Client: The target is an Lrp/AsnC family transcriptional regulator from an unclassified Novosphingobium.

Target sequence: MARHKRLEKLGVITGYRTEIALALIRPSIRVMIEMRLARHSTDDFRHLEMLLREDNRVLEAAEISGKMDYYASLCLRDMNELRDFIDNLTGKAPVIEAVNSFVVLHMAKSPIVPPLE

Starting minibinder: SEEREAARLRKRAQRVMAKIEEGPSDELEAELKEAIVALANFLLKNPDDELERIFFEAYEMLQRMYAQ

Consultant: Every structure and outcome here is a computed prediction, not a laboratory measurement.

Client: In the binder, Leu43 on helix 2 touches target Met79 and makes a backbone hydrogen bond to Arg83, while Tyr66 on helix 3 rests on target His106. What's the verdict on Leu43Tyr with Tyr66Gln?

Consultant: Unfavourable, with weaker predicted binding. The binder can't be placed reliably, so there are no new contacts to interpret, and neither mutation can be singled out. The start remains the running best.

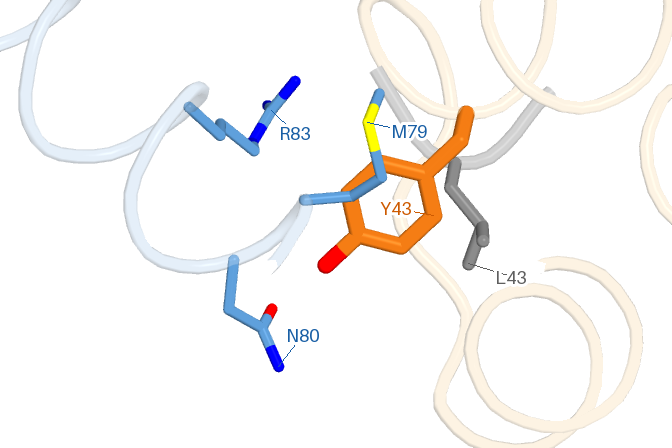
Leu43Tyr beside target Met79, Asn80 and Arg83, with the old side chain gray, the new one orange and target residues blue. Only one of the repeated predictions is pictured each time, with dashes for its possible hydrogen bonds; the text counts only contacts that most of the models share.

Client: Binder Leu44, on helix 2, lies against target Met79 and Leu82. How do you rate Leu44Tyr?

Consultant: Harmful, by the prediction. Tyrosine keeps both partners and also reaches target Arg83 and Ile86, so more contact isn't necessarily better. Its large, polar-tipped ring may suit this greasy spot less well.

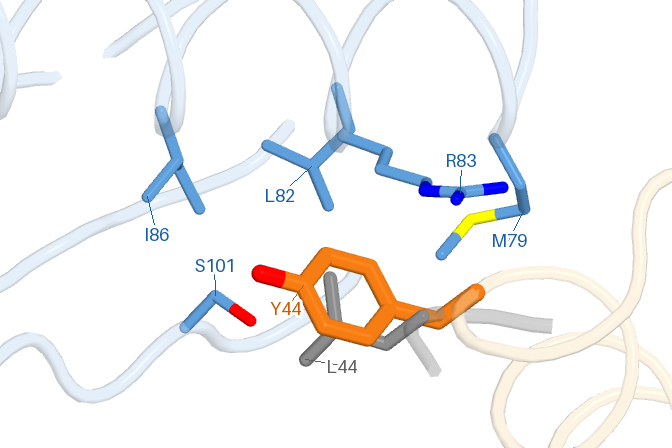
Leu44Tyr among target Met79, Leu82, Arg83 and Ile86.

Client: Binder Glu2, on helix 1, has no stable target contact. Glu52, on helix 3, touches target Asp78 and Met79 and hydrogen-bonds to the backbone of Met79 and Asn80. With Glu2Ile and Glu52Asn, does the binder become less sticky?

Consultant: No, it's predicted to be stickier, and both mutations enter the running best. Asn52 keeps those backbone bonds and adds a hydrogen bond to Asp78, while binder Tyr59 gains one to target Arg30's backbone. Ile2 stays out of the interface. Relieving the repulsion between two negative charges probably helps, though this step doesn't isolate Glu52Asn.

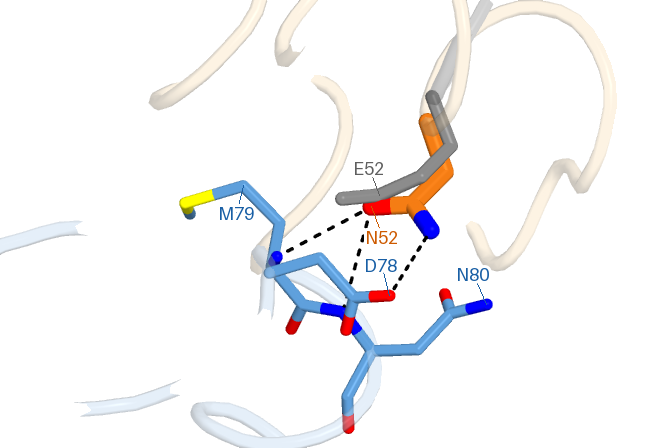
Glu52Asn beside target Asp78, Met79 and Asn80.

Client: I only have budget for predicted improvements. Binder Ala40, on helix 2, touches target Met79, and Phe55, on helix 3, covers target Ile29, Met79 and Val103. Does Ala40Thr with Phe55Leu qualify?

Consultant: It doesn't; computed binding goes down. Thr40 adds Val103, but Leu55 keeps only Met79, and binder Asn52 rearranges its hydrogen bonds, losing the one to Asp78. Leucine may cover this hydrophobic patch too thinly, or threonine may crowd it.

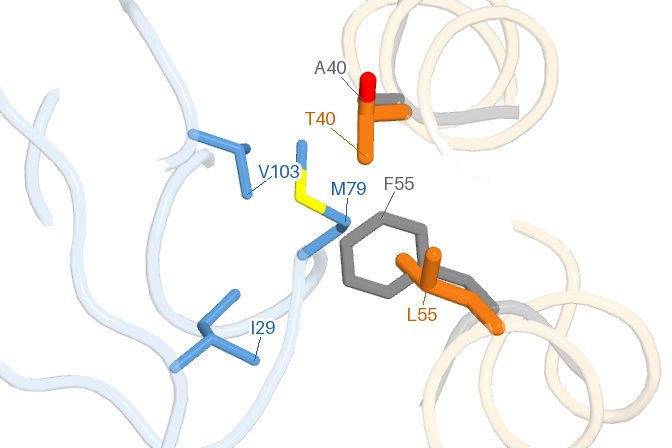
Phe55Leu and Ala40Thr against target Ile29, Met79 and Val103.

Client: Binder Asp49, early in helix 3, hydrogen-bonds to target Asn80. What's the verdict on Asp49Tyr?

Consultant: Unfavourable, with weaker modelled binding. Tyrosine only grazes Asn80, and binder Phe56 loses target Ile29. The short carboxylate seems better placed to accept a hydrogen bond here.

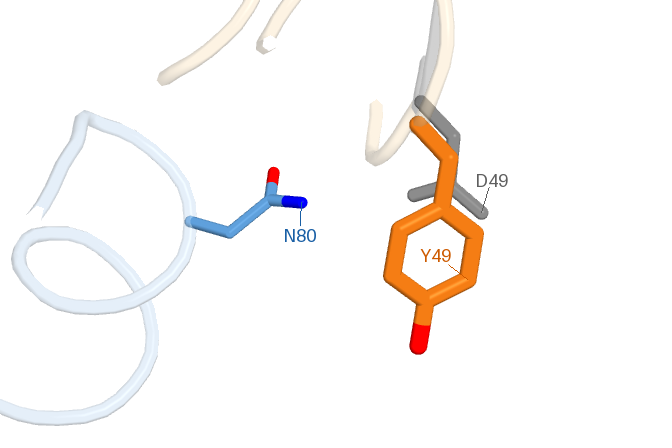
Asp49Tyr next to target Asn80.

Client: On binder helix 3, Tyr59 lies on target Ile29 and Val103 and hydrogen-bonds to the backbone of Arg30 and Val104. Nearby, Leu62 touches target Leu105. Rate Tyr59Ile with Leu62Met.

Consultant: Very harmful, the prediction says, and no dependable bound arrangement emerges. Isoleucine lacks tyrosine's reach and hydroxyl, a plausible cause, although Leu62Met could contribute.

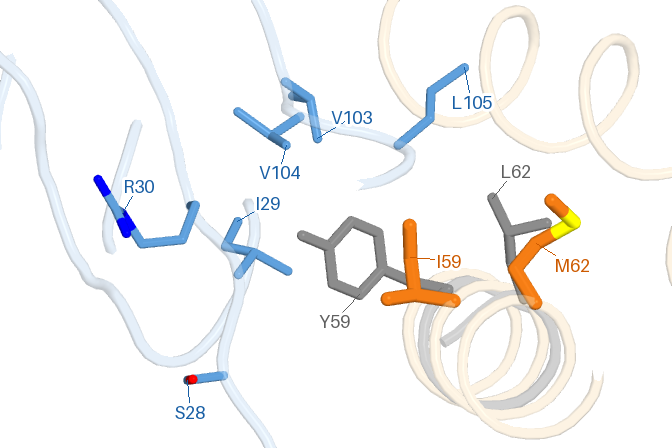
Tyr59Ile and Leu62Met near target Ile29, Arg30, Val103, Val104 and Leu105.

Client: Pro47, in the loop between binder helices 2 and 3, leans on target Arg83. Does Pro47Lys make the binder less sticky?

Consultant: No, it's predicted to be about equally sticky, so proline stays. Lysine also leans on Arg83, and binder Leu44 picks up target Ser101. This contact apparently doesn't require proline's ring.

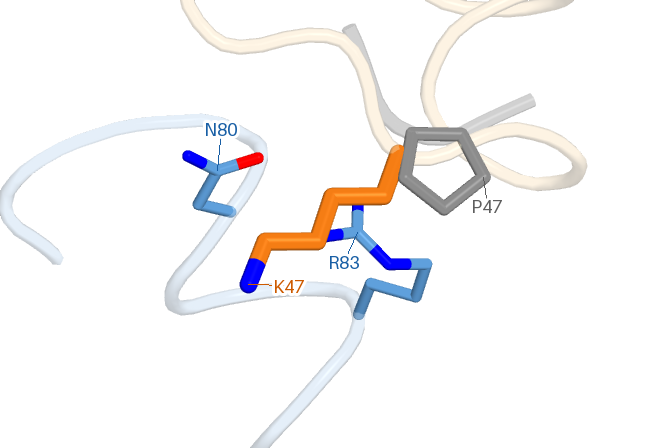
Pro47Lys beside target Asn80 and Arg83.

Client: Binder Phe56, on helix 3, sits against target Pro27, Ser28 and Ile29. Does Phe56Trp earn a place in my budget?

Consultant: It doesn't; expected binding drops. Tryptophan touches the same residues, but binder Asn52 and Tyr59 lose their bonds to the backbone of target Asn80 and Arg30, respectively. The bigger ring may nudge its neighbours out of position.

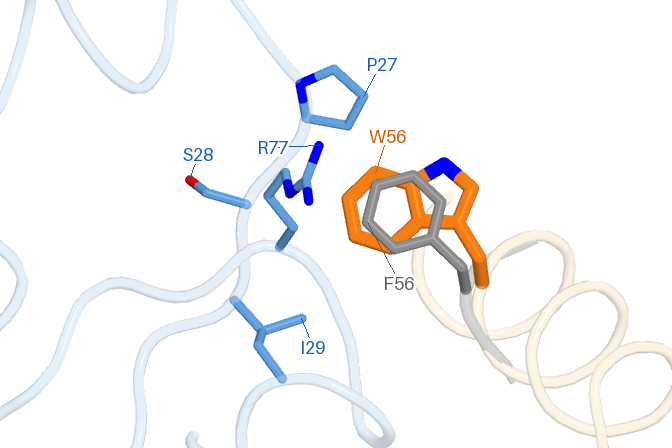
Phe56Trp near target Pro27, Ser28, Ile29 and Arg77.

Client: And the verdict on Phe56Val, replacing that same ring against target Pro27, Ser28 and Ile29?

Consultant: Strongly favourable: predicted binding improves greatly, and Val56 joins the running best. Valine gives up those contacts and touches target Asp78 instead. Taken with the tryptophan result, this suggests that a bulky aromatic here keeps the helix from settling against the target.

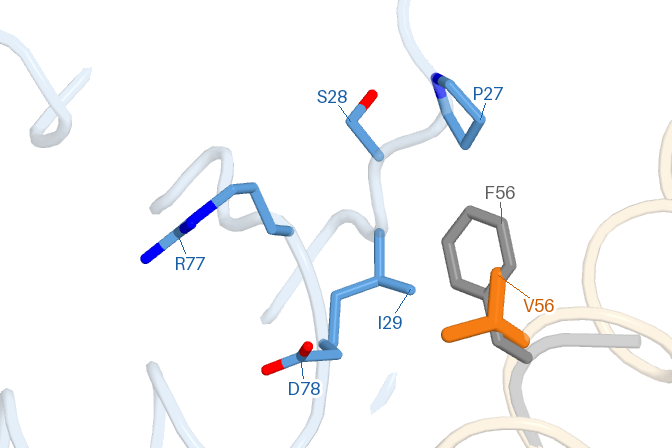
Phe56Val near target Pro27, Ser28, Ile29 and Asp78.

Client: Binder Asn52 now touches target Asp78 and Asn80, hydrogen-bonding to Asp78 and the Met79 backbone. Binder Tyr66 rests on target His106. Rate Asn52Leu with Tyr66Asn.

Consultant: Very harmful to computed binding. Leu52 stays in contact but loses the hydrogen bonds, while Asn66 bonds to His106 and target Leu105's backbone. Binder Asp49, Phe55 and Val56 lose target Asn80, Val103 and Asp78, respectively. A greasy side chain probably suits position 52's polar surroundings poorly, but the two effects aren't separated.

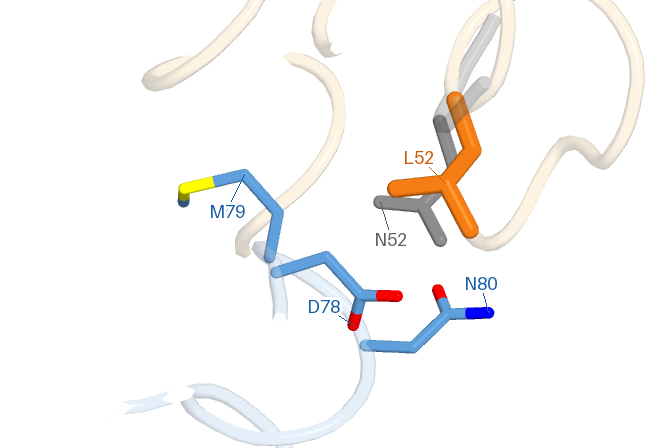
Asn52Leu against target Asp78, Met79 and Asn80.

Client: Binder Pro47 touches target Arg83, and Glu60, on helix 3, touches target Pro27. Is the binder less sticky with Pro47Lys and Glu60Gln?

Consultant: No, it's modelled as about equally sticky, and neither is kept. Both retain their partners, and binder Leu44 again gains target Ser101. The negative charge at position 60 looks dispensable.

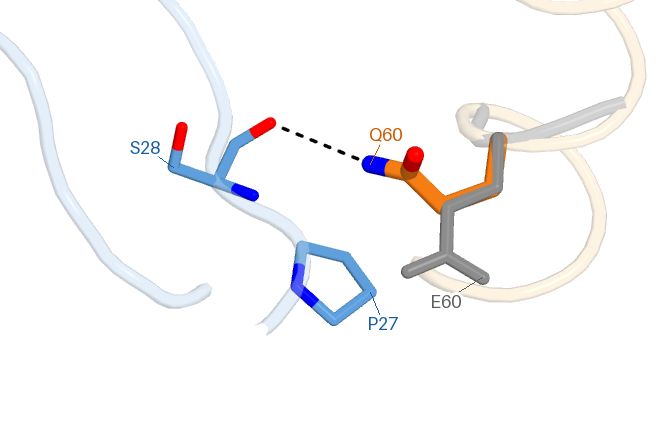
Glu60Gln beside target Pro27 and Ser28.

Client: Binder Asn52 bonds to target Asp78 and the Met79 backbone, and binder Leu62 lies against target Leu105. Does Asn52Leu with Leu62Asn qualify for funding?

Consultant: It doesn't; predicted binding falls sharply. Leu52 touches only Asp78, and Asn62 trades hydrophobic contact for a bond to Leu105's backbone. Binder Asp49, Phe55 and Val56 lose the same contacts as in the earlier Asn52Leu pair, which points toward the shared mutation without proving it responsible.

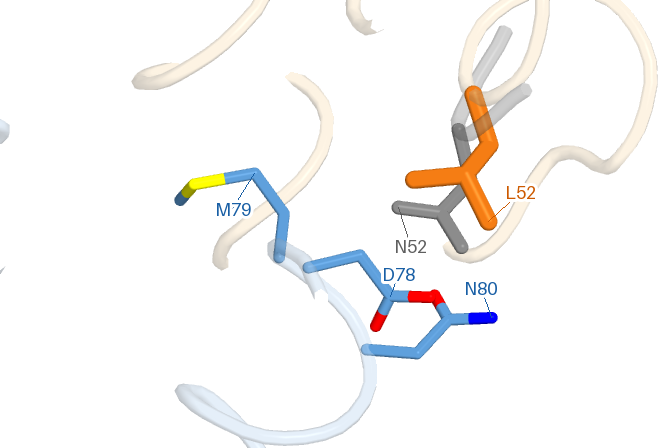
Asn52Leu with target Asp78, Met79 and Asn80.

Client: With binder Pro47 on target Arg83 and binder Leu62 on target Leu105, what's the verdict on Pro47Arg plus Leu62Tyr?

Consultant: Unfavourable, with weaker binding expected. Arg47 touches target Asn80 and forms a salt bridge with Asp84, but sits near the likewise positive Arg83. Tyr62 only brushes Leu105. Binder Ile36, Ala40 and Phe55 lose target Leu105, Met79 and Val103, respectively. The salt bridge seemingly can't make up for repulsion and looser hydrophobic packing.

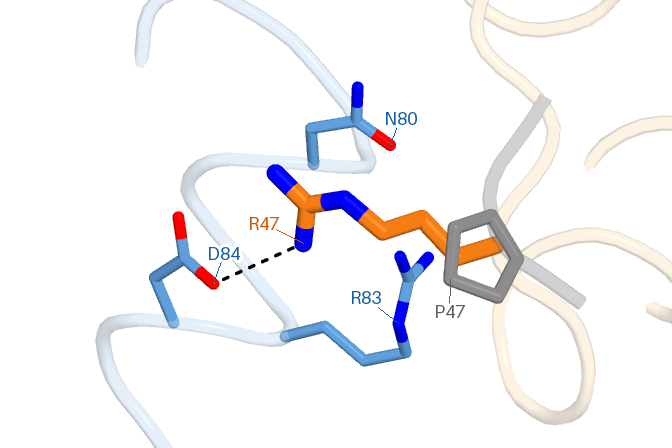
Pro47Arg near target Asn80, Arg83 and Asp84.

Client: Binder Glu29, on helix 2, makes no lasting target contact, and Val56 touches target Asp78. Rate Glu29Met with Val56Leu.

Consultant: Roughly neutral in the prediction, so the running best stands. Met29 remains uninvolved, and Leu56 skims target Pro27, Ile29 and Arg77. That fits the idea that avoiding aromatic bulk at position 56 matters more than any particular contact.

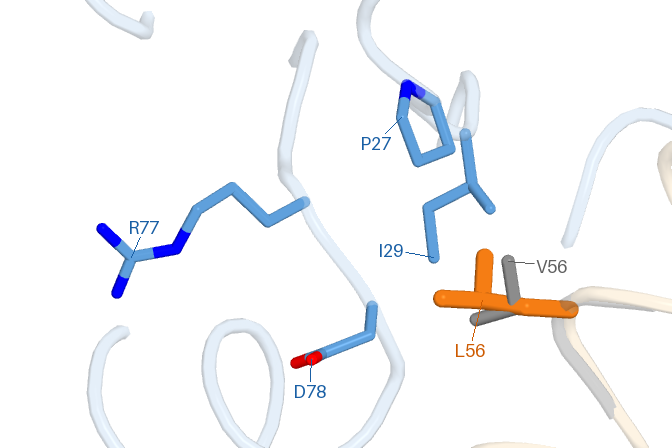
Val56Leu among target Pro27, Ile29, Arg77 and Asp78.

Client: Back to binder Leu44, against target Met79 and Leu82. Does Leu44Met make the binder less sticky?

Consultant: No, computed stickiness is about the same, and leucine stays. Methionine meets the same two residues, presumably because it's similarly hydrophobic and close in size.

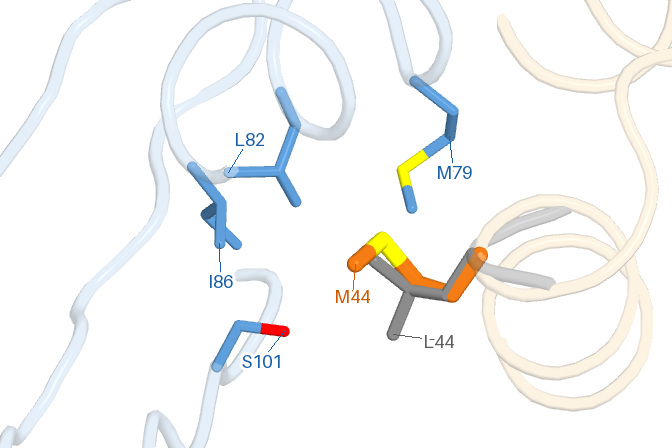
Leu44Met near target Met79, Leu82, Ile86 and Ser101.

Client: Binder Glu60 rests against target Pro27. Is Glu60Ile worth my budget?

Consultant: It isn't; modelled binding goes down. Isoleucine still touches Pro27, so the contacts don't explain the drop. Since glutamine is tolerated alongside Pro47Lys, a polar, helix-friendly side chain may be preferable here.

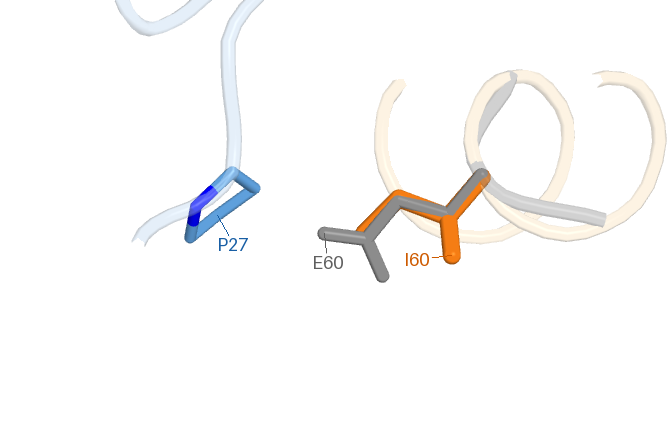
Glu60Ile next to target Pro27.

Client: Binder Tyr59 covers target Ile29 and Val103 and bonds to the Arg30 and Val104 backbone, while binder Tyr66 touches target His106. What's the verdict on Tyr59Phe with Tyr66Glu?

Consultant: Strongly unfavourable, with much weaker predicted binding. Phe59 keeps only Ile29, while Glu66 touches and hydrogen-bonds to His106. Binder Ile36, Phe55 and Val56 lose target Leu105, Val103 and Asp78, respectively. Losing the hydroxyl that ties position 59 to the target's backbone is a likely cause, though Tyr66Glu may share the blame.

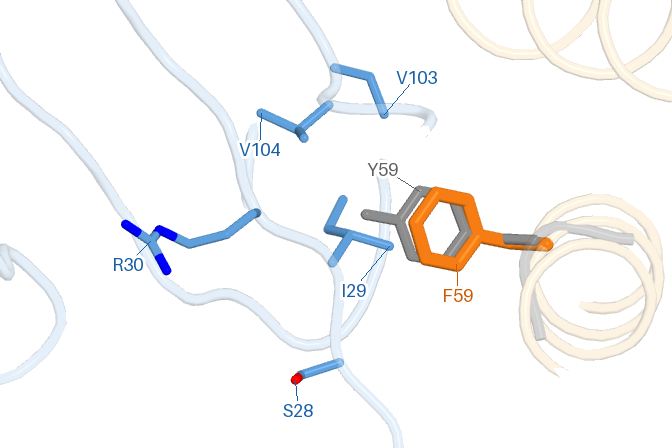
Tyr59Phe beside target Ile29, Arg30, Val103 and Val104.

Client: Rate Tyr59Ala alone, replacing that ring on target Ile29 and Val103 along with its backbone-bonding hydroxyl.

Consultant: Very harmful to expected binding. Alanine holds no consistent contact with the target. This step isolates Tyr59's importance, which probably comes from combining hydrophobic packing with hydrogen bonds to two stretches of target backbone.

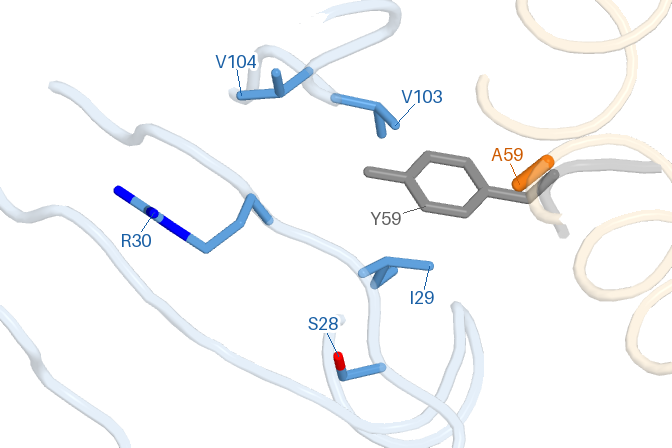
Tyr59Ala beside target Ile29, Arg30, Val103 and Val104.

Client: Binder Pro47 still leans on target Arg83. Does Pro47Lys qualify on its own, now that Val56 is in place?

Consultant: It doesn't; predicted binding is essentially flat. Lysine keeps the Arg83 contact and seems to offer nothing beyond what proline provides.

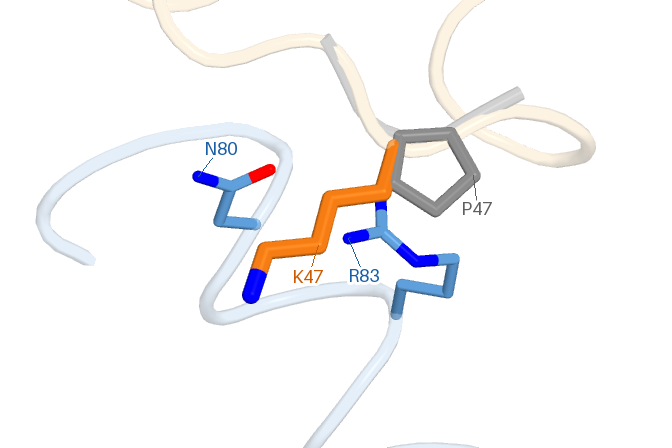
Pro47Lys with target Asn80 and Arg83.

Client: Which design comes out best overall?

Consultant: The one carrying Glu2Ile, Glu52Asn and Phe56Val. It's predicted to bind far better than the start, with a confidently modelled interface.

Final sequence: SIEREAARLRKRAQRVMAKIEEGPSDELEAELKEAIVALANFLLKNPDDELNRIFVEAYEMLQRMYAQ

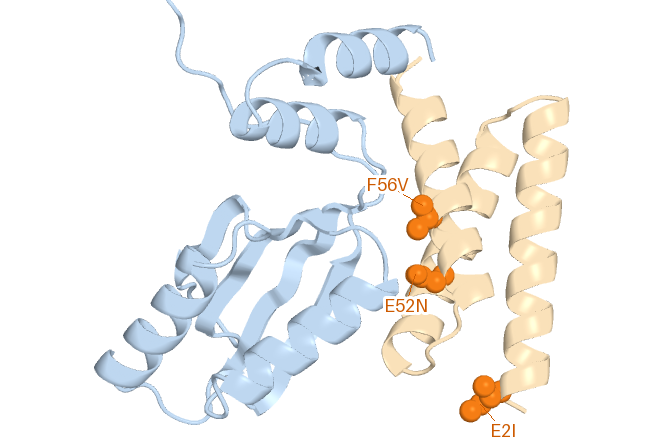
The final complex, with the target pale blue, the binder pale orange and the side chains that differ from the start as orange spheres.

Client: So what does this target want from a binder?

Consultant: The predictions favour hydrophobic coverage from helices 2 and 3. Binder Ala40, Leu43, Leu44 and Phe55 gather around target Met79, with Phe55 also spanning Ile29 and Val103. Binder Lys33, Ile36, Val37 and Leu62 surround target Leu105, whose backbone bonds to binder Gln63, and Tyr66 rests on target His106.

They also favour well-placed hydrogen bonds: tyrosine at binder position 59 for the target's backbone, neutral asparagine at 52 beside target Asp78, and aspartate at 49 for target Asn80. Position 56 does best with a modest aliphatic side chain, valine or apparently leucine. Methionine at 44, lysine at 47 and glutamine at 60 appear tolerated, without gain.

They argue against aromatics at 56, tyrosine at 44 or 49, isoleucine at 60 and replacing Tyr59. Paired mutations also caution against an acid or leucine at 52 and against disturbing the residues around target Met79 and Leu105, even in exchange for a new hydrogen bond or salt bridge.